User: A tyrosine on one strand of my target, a peptidase A2 domain-containing protein from candidate division MSBL1, meets both a strand and a helix of an 88-residue minibinder. How do the two proteins fit together?

Target: MDYDKDYFSKKPAPFLEVEISDPKSIQTTSEDAILDSGSFISTIPPHIAEELPLTIRGNPIPIYGELKETVYVCLSFLEFSFYKRIALWKLPKGHAVIGRDILNELKVVLDGKNFNFEIIDC

Starting binder: MKQRIPFEDDDKDYVAEITEEEGGRALLVIKDANGKELVRKYLAQKVPENFSFANLMPLVRMKKSEATLPTRALLHDAFSAFDDYIAQ

Computed backbone of the complex, before any changes:
């Protein structure tokens, strides 16, 4: 899979498109997500909660000292689907984040020299 | 049939046990690390056919083809019951 060159044109990054839905609905929306091993939790931009029938639920979690609301979602990409409580976080570029809560369930190989990555099913 | 799902919340360990009773009713029991029962509740969703191994809650990894609405709804009922317990 090739790195994305549009979000950070001089610093290509491992992005993939994810499908997001409420656990009890077939309605989905797509968002580009960065693979970020520096993030302990996965996040989606808050506008997704306005597009889908998502319900804010669970105790808010602190991210950089600020409490962030959370939603339960099904987050899908490739052959995987993850049921997970994730944070609502507005990043300047409006993308989602796949953090270590999901990445630790996968084998991911980053080839930064060739701007390419692989997700290996194990 | 009984499925045991170990999970962590706020650095504490728990186990969710989902038992299918006669008629397909799902009984949820959540225990702490010492085996103390914290939650006992019949869930609204029945246990789906071929419901099997879940990873740690609140994260459940599935094959995309296995993430059916009944399965997702059962998991969400279980997570919701835990959240309600924590909130009291």
């Amino acid at each position: 899979m090739d790195y994305d060159k549009d979000y950070f044109s001089k610093k290509p990054a491992p992005f993939l498109e994810v499908e997001i839905s409420d656990p009890k609905s077939i309605q989905t929306t797509s968002e580009d997500a960065i693979l970020d091993s520096g993030s302990f939790i996965s996040t989606i931009p808050p506008h997704i909660a306005e597009e889908l029938p998502l319900t804010i639920r669970g105790n808010p979690i602190p991210i950089y000292g600020e409490l962030k609301e959370t939603v339960y979602v099904c987050l899908s990409f490739l052959e995987f689907s993850f049921y997970k409580r994730i944070a609502l976080w507005k990043l300047p570029k409006g993308h989602a984040v796949i953090g270590r809560d999901i990445l630790n369930e996968l084998k991911v190989v980053l080839d930064g020299k060739n701007f390419n990555f692989e997700i290996i099913d194990c | 049939m009984k499925q045991r799902i170990p999970f962590e919340d706020d650095d504490k360990d728990y186990v969710a046990e989902i038992t299918e009773e006669e008629g397909g009713r799902a009984l949820l029991v959540i225990k702490d690390a010492n085996g103390k029962e914290l939650v006992r509740k019949y869930l609204a969703q029945k246990v789906p056919e071929n419901f099997s191994f879940a990873n740690l809650m609140p994260l459940v990894r599935m094959k995309k083809s296995e993430a059916t609405l009944p399965t997702r709804a059962l998991l969400h009922d279980a997570f919701s019951a835990f959240d309600d317990y924590i909130a009291q």

Expert: That is the target's Tyr83. The binder's Val60 and Met62 pair backbone to backbone with Tyr83 and Ser81, while its first helix lies across target Tyr83, Tyr72 and the loop around Lys24. All structures and binding effects here come from computer prediction, not from laboratory measurement.

User: Binder Pro58, in a loop, only grazes target Tyr83, Lys84 and Arg85. What does P58A do?

Expert: It is predicted to bind worse, and the complex cannot be placed reliably. Proline's rigid ring may hold the loop in shape ahead of the pairing strand.

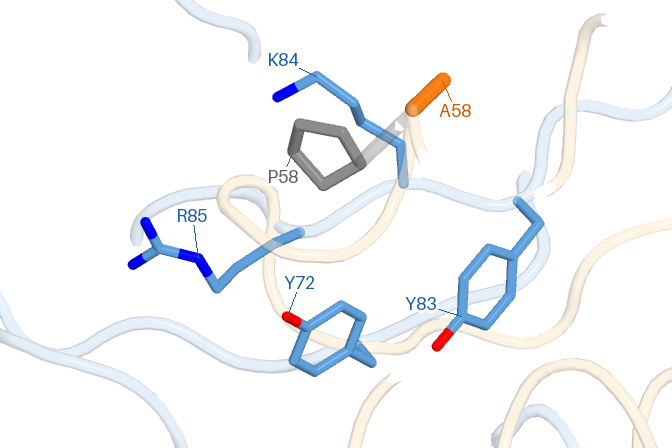
P58A overlaid on the baseline's pose near Tyr83, Lys84 and Arg85, with the old side chain gray, the new one orange and target residues blue. These views use one predicted model apiece and draw its polar contacts as dashes; the text follows the consensus of the predictions, so the two can differ.

User: Arg72, on the binder's helix, hydrogen-bonds to target Ser21 and the backbone of Asp22, Pro23 and Ser25, and rests against Pro23 and Cys74. What about R72H?

Expert: The modelled interface deteriorates, leaving no dependable arrangement. Histidine probably lacks the reach and the hydrogen-bond donors to engage that loop as arginine does.

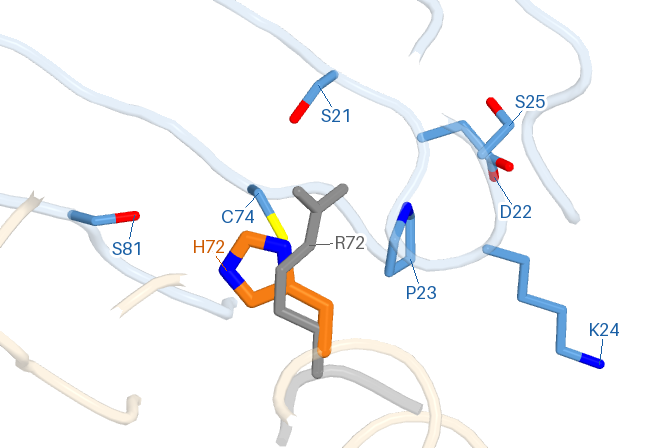
R72H beside target Ser21, Asp22, Pro23, Ser25 and Cys74.

User: And R72Y, replacing the same loop-binding arginine?

Expert: This too is predicted to bind worse, with an uncertain placement. Neither ring substitutes for arginine, suggesting that the loop needs its hydrogen bonds more than bulk.

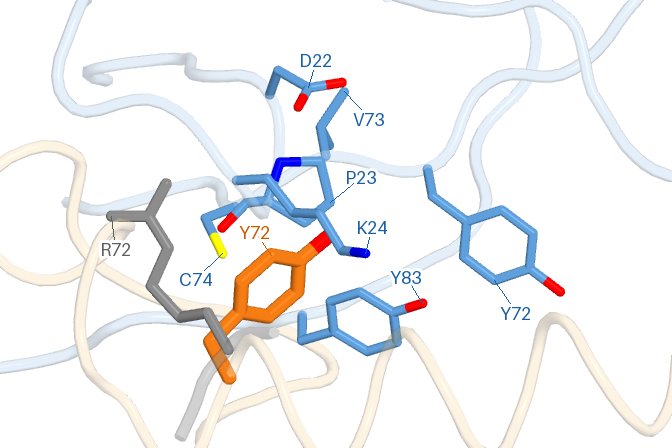
R72Y overlaid on the baseline's pose near target Pro23, Lys24 and Cys74.

User: Binder Lys46 sits in a loop with no lasting target contact. How does K46E fare?

Expert: It is predicted to bind better and becomes the baseline. Glu46 makes no lasting contact either, so the contacts do not explain the gain.

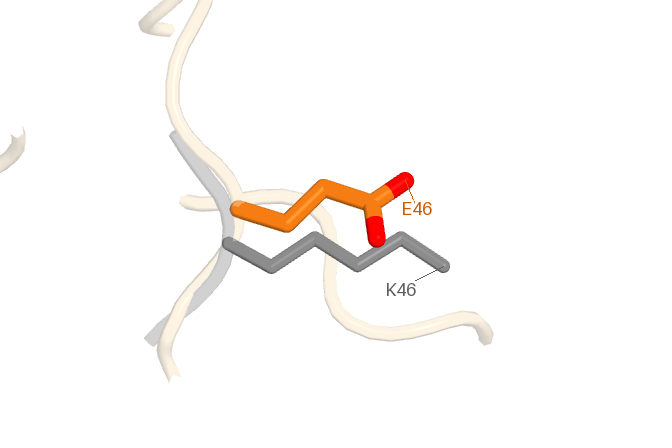
K46E, with no target residue close enough to draw.

User: Binder Ala67, also in a loop, brushes target Ser81. What happens with A67Y?

Expert: The modelled interface deteriorates, and no trustworthy binding position emerges. There may be too little room for a large ring beside the target's strand.

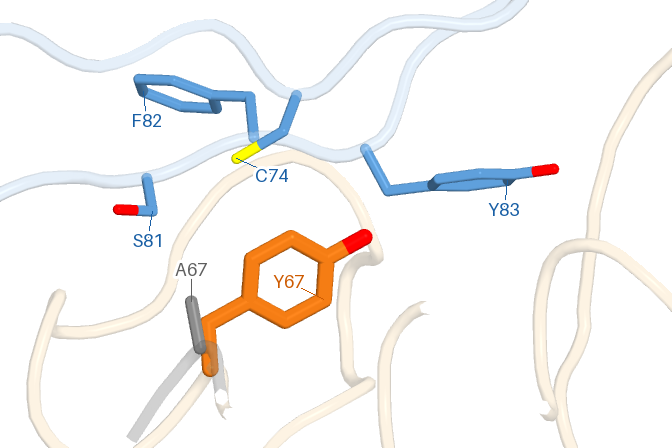
A67Y near target Cys74, Ser81, Phe82 and Tyr83.

User: One design combines A54K, K64R, F79R and S80I. In the baseline, Ala54 has no stable target contact, and Lys64 lies against target Glu79, bonding backbone to backbone. On the helix, Phe79 touches target Tyr72 and Tyr83, and Ser80 makes a backbone hydrogen bond with target Arg57. What results?

Expert: The modelled interface improves, and all four swaps enter the baseline. Arg64 keeps the Glu79 contacts and adds a salt bridge to target Glu19, contact with Ser76 and Phe80, and a hydrogen bond to Leu78's backbone. Arg79 still meets both tyrosines, Ile80 nestles against target Arg57 and Tyr72, and Lys54 stays clear.

Binder Asp9 loses its salt bridge to Arg85, and binder Asp83 loses its bridge to Arg57 and its packing against Tyr72. The added contacts may outweigh these losses, but no single swap can be credited.

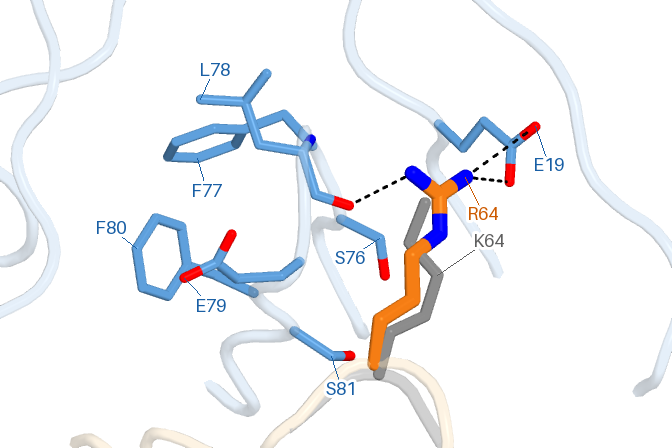
K64R among target Glu19, Ser76, Leu78, Glu79 and Phe80.

User: That leaves the binder's helical Asp83 hydrogen-bonding to target Tyr72. What does D83E change?

Expert: It is predicted to bind better and is carried forward. Glu83 keeps that bond, leans against Tyr72 and forms a salt bridge with target Arg57, though binder Leu59 loses touch with Phe82. The extra carbon probably helps the acid reach both partners.

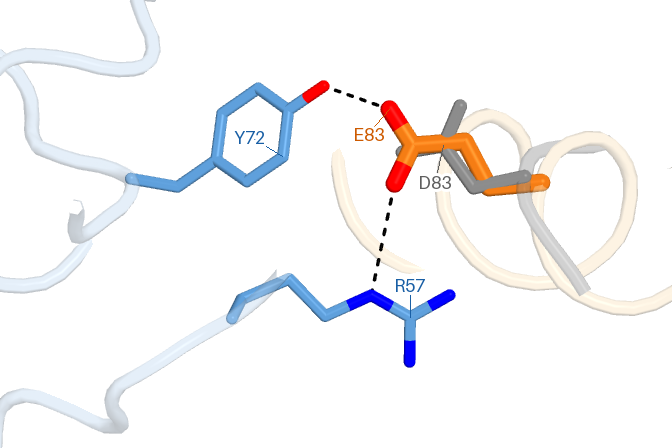
D83E beside target Arg57 and Tyr72.

User: Binder Ile80 lies against that same Arg57 and Tyr72. What about I80D?

Expert: The modelled interface deteriorates. Asp80 gains a salt bridge and a backbone hydrogen bond with Arg57 but gives up the packing. New backbone bonds elsewhere, from binder Pro58 to Arg85 and binder Arg72 to Pro23, do not compensate. Nonpolar coverage seems more useful here than another acid beside the binder's Glu83 and Asp84.

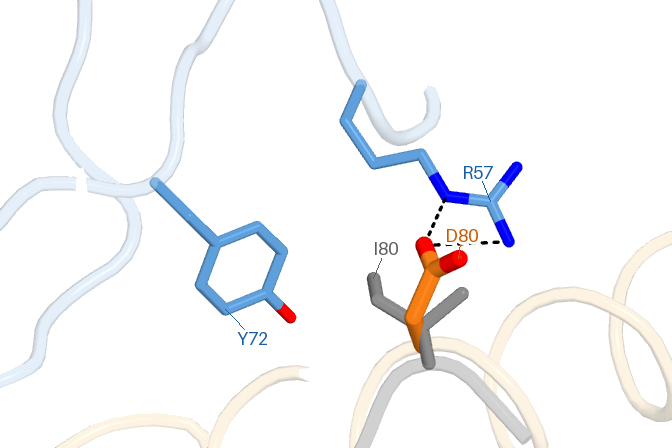
I80D beside target Arg57 and Tyr72.

User: Binder Leu59, just before the pairing strand, sits among target Lys84, Asp101, Ile102 and Glu105. How does L59K do?

Expert: It is predicted to bind far worse. Lys59 only skims Glu105, and binder Leu69 loses target Ile26, although binder Arg72 gains a bond to Pro23's backbone. Despite the nearby acids, this spot apparently suits a hydrophobic side chain.

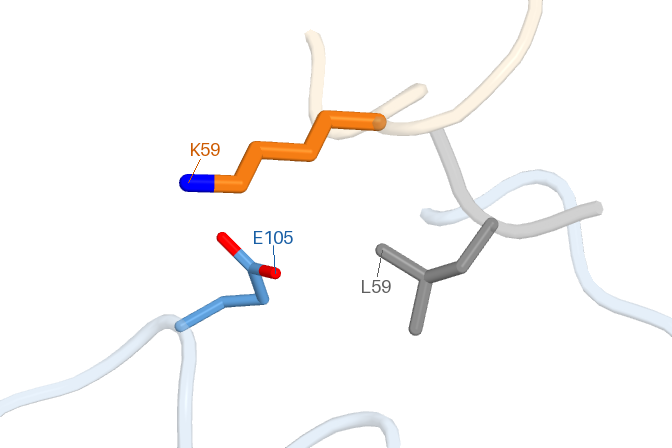
L59K near target Glu105, with the old binder overlaid on the new pose.

User: And L59V, replacing that leucine in the same hollow?

Expert: The modelled interface improves, making this the baseline. Val59 touches target Phe82, Lys84 and Glu105, leaving Asp101 and Ile102. A compact hydrophobic group may sit more comfortably against the strand. Binder Glu83 loses its Arg57 salt bridge and its packing against Tyr72, so those appear dispensable.

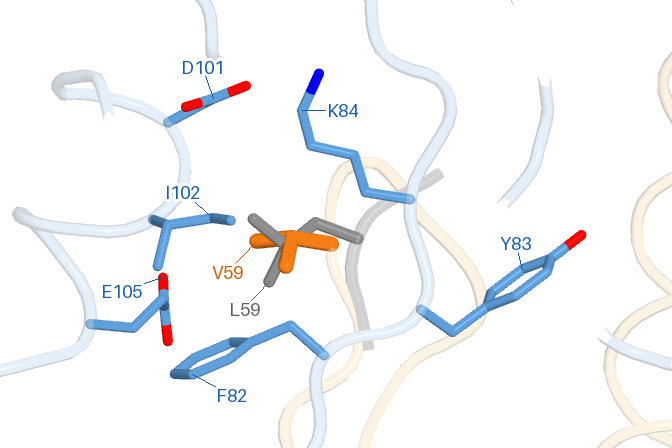
L59V among target Phe82, Lys84, Asp101, Ile102 and Glu105.

User: Consider Q45E, R64H, L75I and D77Y together. Binder Gln45 grazes target Lys24 from a loop, and Arg64 holds Glu19 and the stretch from Ser76 to Phe80. On the helix, Leu75 touches target Tyr83 and Asp77 forms a salt bridge with Lys24.

Expert: This design is predicted to bind far worse. His64 keeps Glu79 and bonds to target Ser81, but loses Glu19, Ser76, Leu78 and Phe80. Glu45 makes no lasting contact, Ile75 still meets Tyr83, and Tyr77 merely rests against Lys24. Binder Val59 and Ala73 also lose Phe82 and Lys24, respectively. Arginine's removal is a plausible contributor, but the swaps cannot be separated.

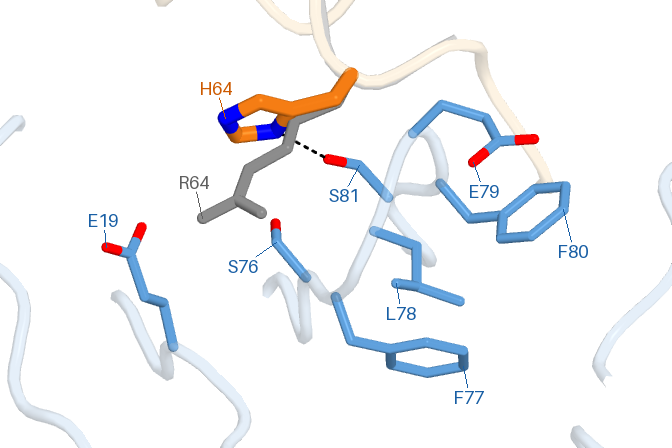
R64H near target Glu19, Ser76, Glu79, Phe80 and Ser81.

User: Leu69, on the binder's helix, covers target Lys24, Ser25 and Ile26. What does L69S do?

Expert: The modelled interface deteriorates sharply, and the binder's position becomes uncertain. Serine is probably too small and polar to cover this loop.

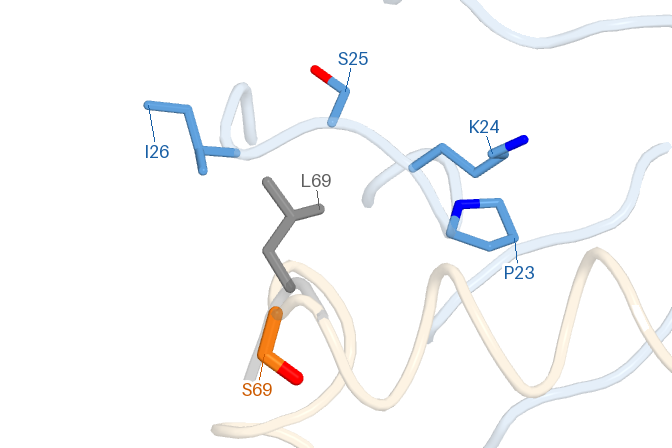
L69S overlaid on the baseline's pose near target Lys24, Ser25 and Ile26.

User: What about R64E, where the binder's arginine bridges to target Glu19 and contacts Ser76, Leu78, Glu79 and Phe80?

Expert: Predicted binding is far worse. Glu64 retains only the Glu79 contacts and brings its negative charge close to Glu19, while binder Val59 loses Phe82. Repulsion probably compounds the loss of arginine's contacts.

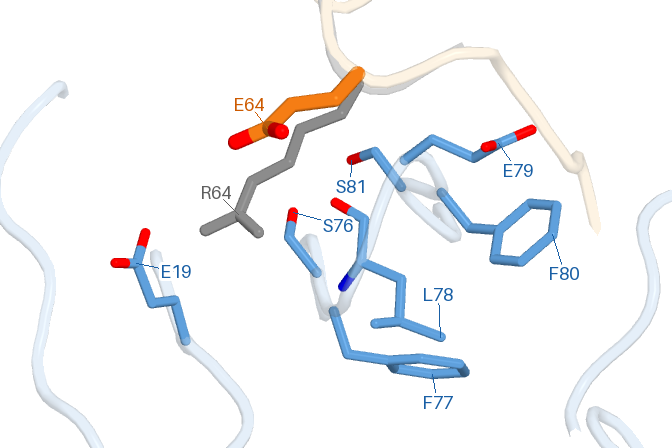
R64E near target Glu19, Ser76, Glu79 and Phe80.

User: Another design joins L69M, D77E, I80L and D84F, all on the helix. Leu69 covers target Lys24 to Ile26, Ile80 touches Arg57 and Tyr72, and Asp77 and Asp84 form salt bridges with Lys24 and Arg57, respectively. How does it fare?

Expert: The modelled interface deteriorates greatly, with no reliable complex to inspect. Three swaps are chemically mild, whereas D84F removes a charged partner for Arg57, but the cause remains unresolved.

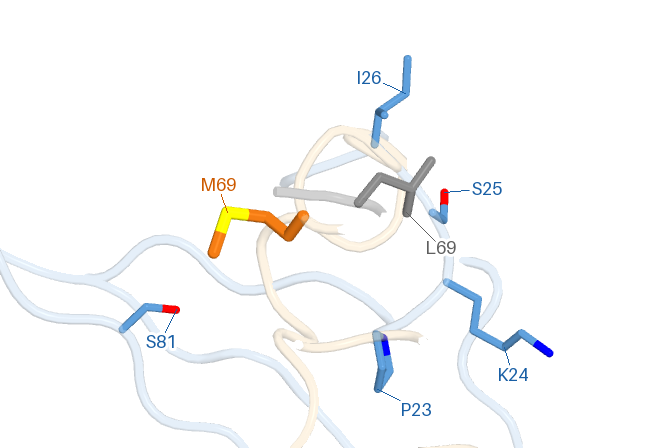
L69M overlaid on the baseline's pose near target Lys24, Ser25 and Ile26.

User: Binder Met62 pairs with target Ser81 through its backbone. What follows from M62Y?

Expert: It is predicted to bind far worse. Tyr62 keeps the pairing, and binder Arg64 loses contact with target Phe80. That hardly explains so large a drop, though the ring might disturb the binder's own packing.

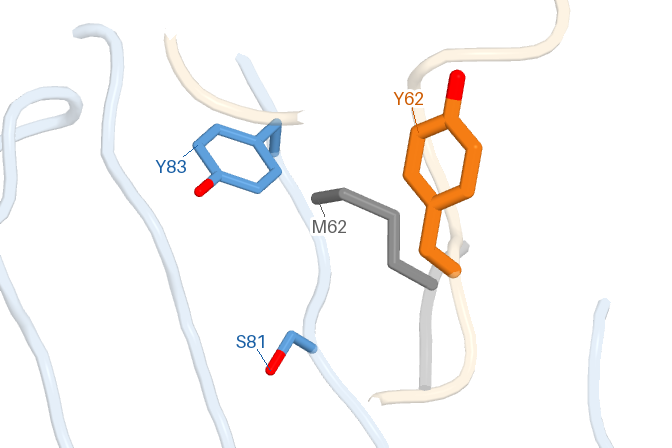
M62Y beside target Ser81 and Tyr83.

User: And D77S, at the helical aspartate that forms a salt bridge with target Lys24?

Expert: Predicted binding is essentially unchanged, so the baseline keeps Asp77. Ser77 hardly reaches Lys24, and binder Ala73 loses that contact too. The salt bridge seems to add little, perhaps because water competes for both charges.

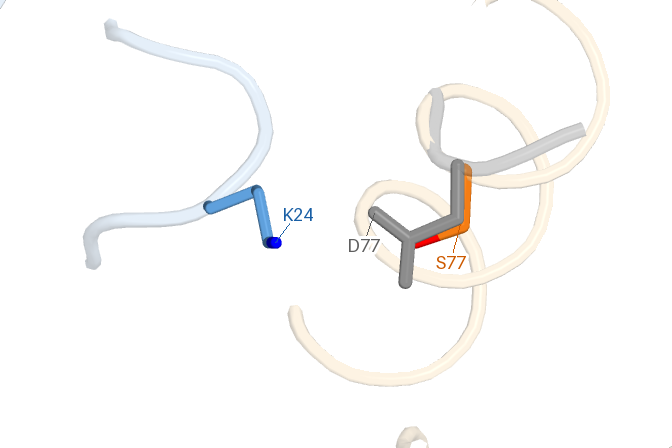
D77S beside target Lys24.

User: What does R64N do to the binder's hold on target Glu19 and the stretch from Ser76 to Phe80?

Expert: The modelled interface deteriorates. Asn64 keeps Leu78 and Glu79 and bonds to Ser81, and binder Arg72 gains a bond to Pro23's backbone, but Glu19, Ser76 and Phe80 are lost. A short neutral side chain costs less than glutamate, suggesting that charge matters here, probably along with reach.

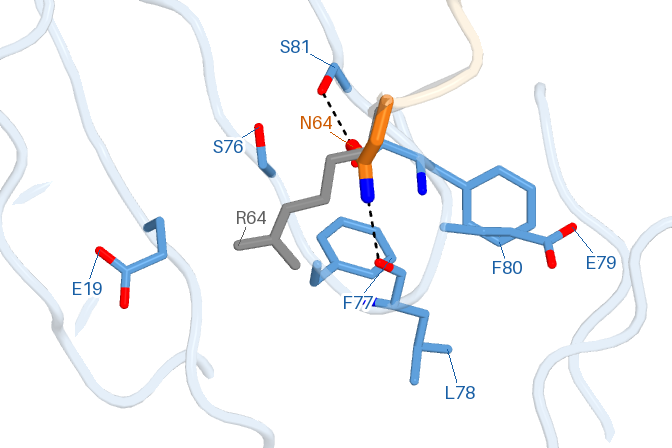
R64N near target Glu19, Leu78, Glu79 and Ser81.

User: Which design is best overall?

Expert: The one carrying K46E, A54K, L59V, K64R, F79R, S80I and D83E. It is predicted to bind far better than the start, with a confidently modelled interface.

Final binder: MKQRIPFEDDDKDYVAEITEEEGGRALLVIKDANGKELVRKYLAQEVPENFSFKNLMPVVRMKRSEATLPTRALLHDARIAFEDYIAQ

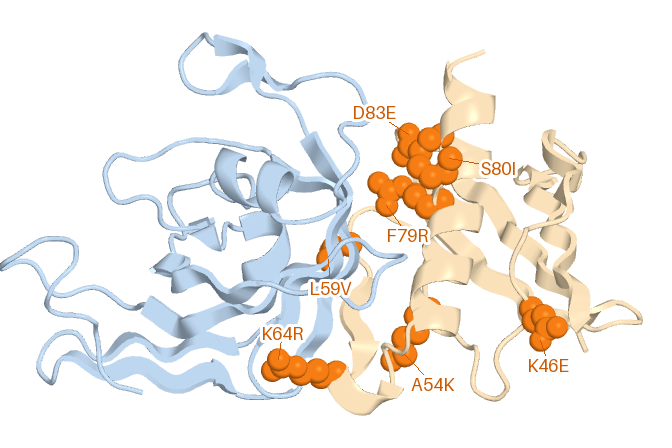
The whole final complex, with the target pale blue, the binder pale orange and side chains that differ from the start as orange spheres.

User: What does this target want from a binder?

Expert: The predictions favor a strand that pairs with target Ser81 and Tyr83 through binder Val60 and Met62. Between those, binder Arg61 touches target Phe80 and Phe82 and forms a salt bridge with Asp121, though it is untested. Flanking the strand, they favor Pro58, a compact hydrophobic residue at 59, arginine at 64 facing target Glu19, and a small residue at 67.

On the helix, they favor Leu69 and Arg72 against the target's Ser21 to Ile26 stretch, with Ile80 and Glu83 near target Arg57 and Tyr72. Binder His76, also untested, contacts both target tyrosines, while position 77 tolerates serine. Away from the interface, Glu46 is favored for unclear reasons.

The swaps to avoid, by these predictions, put lysine at 59, acids at 64 or 80, asparagine at 64, serine at 69, tyrosine at 62 or 67, or histidine or tyrosine at 72.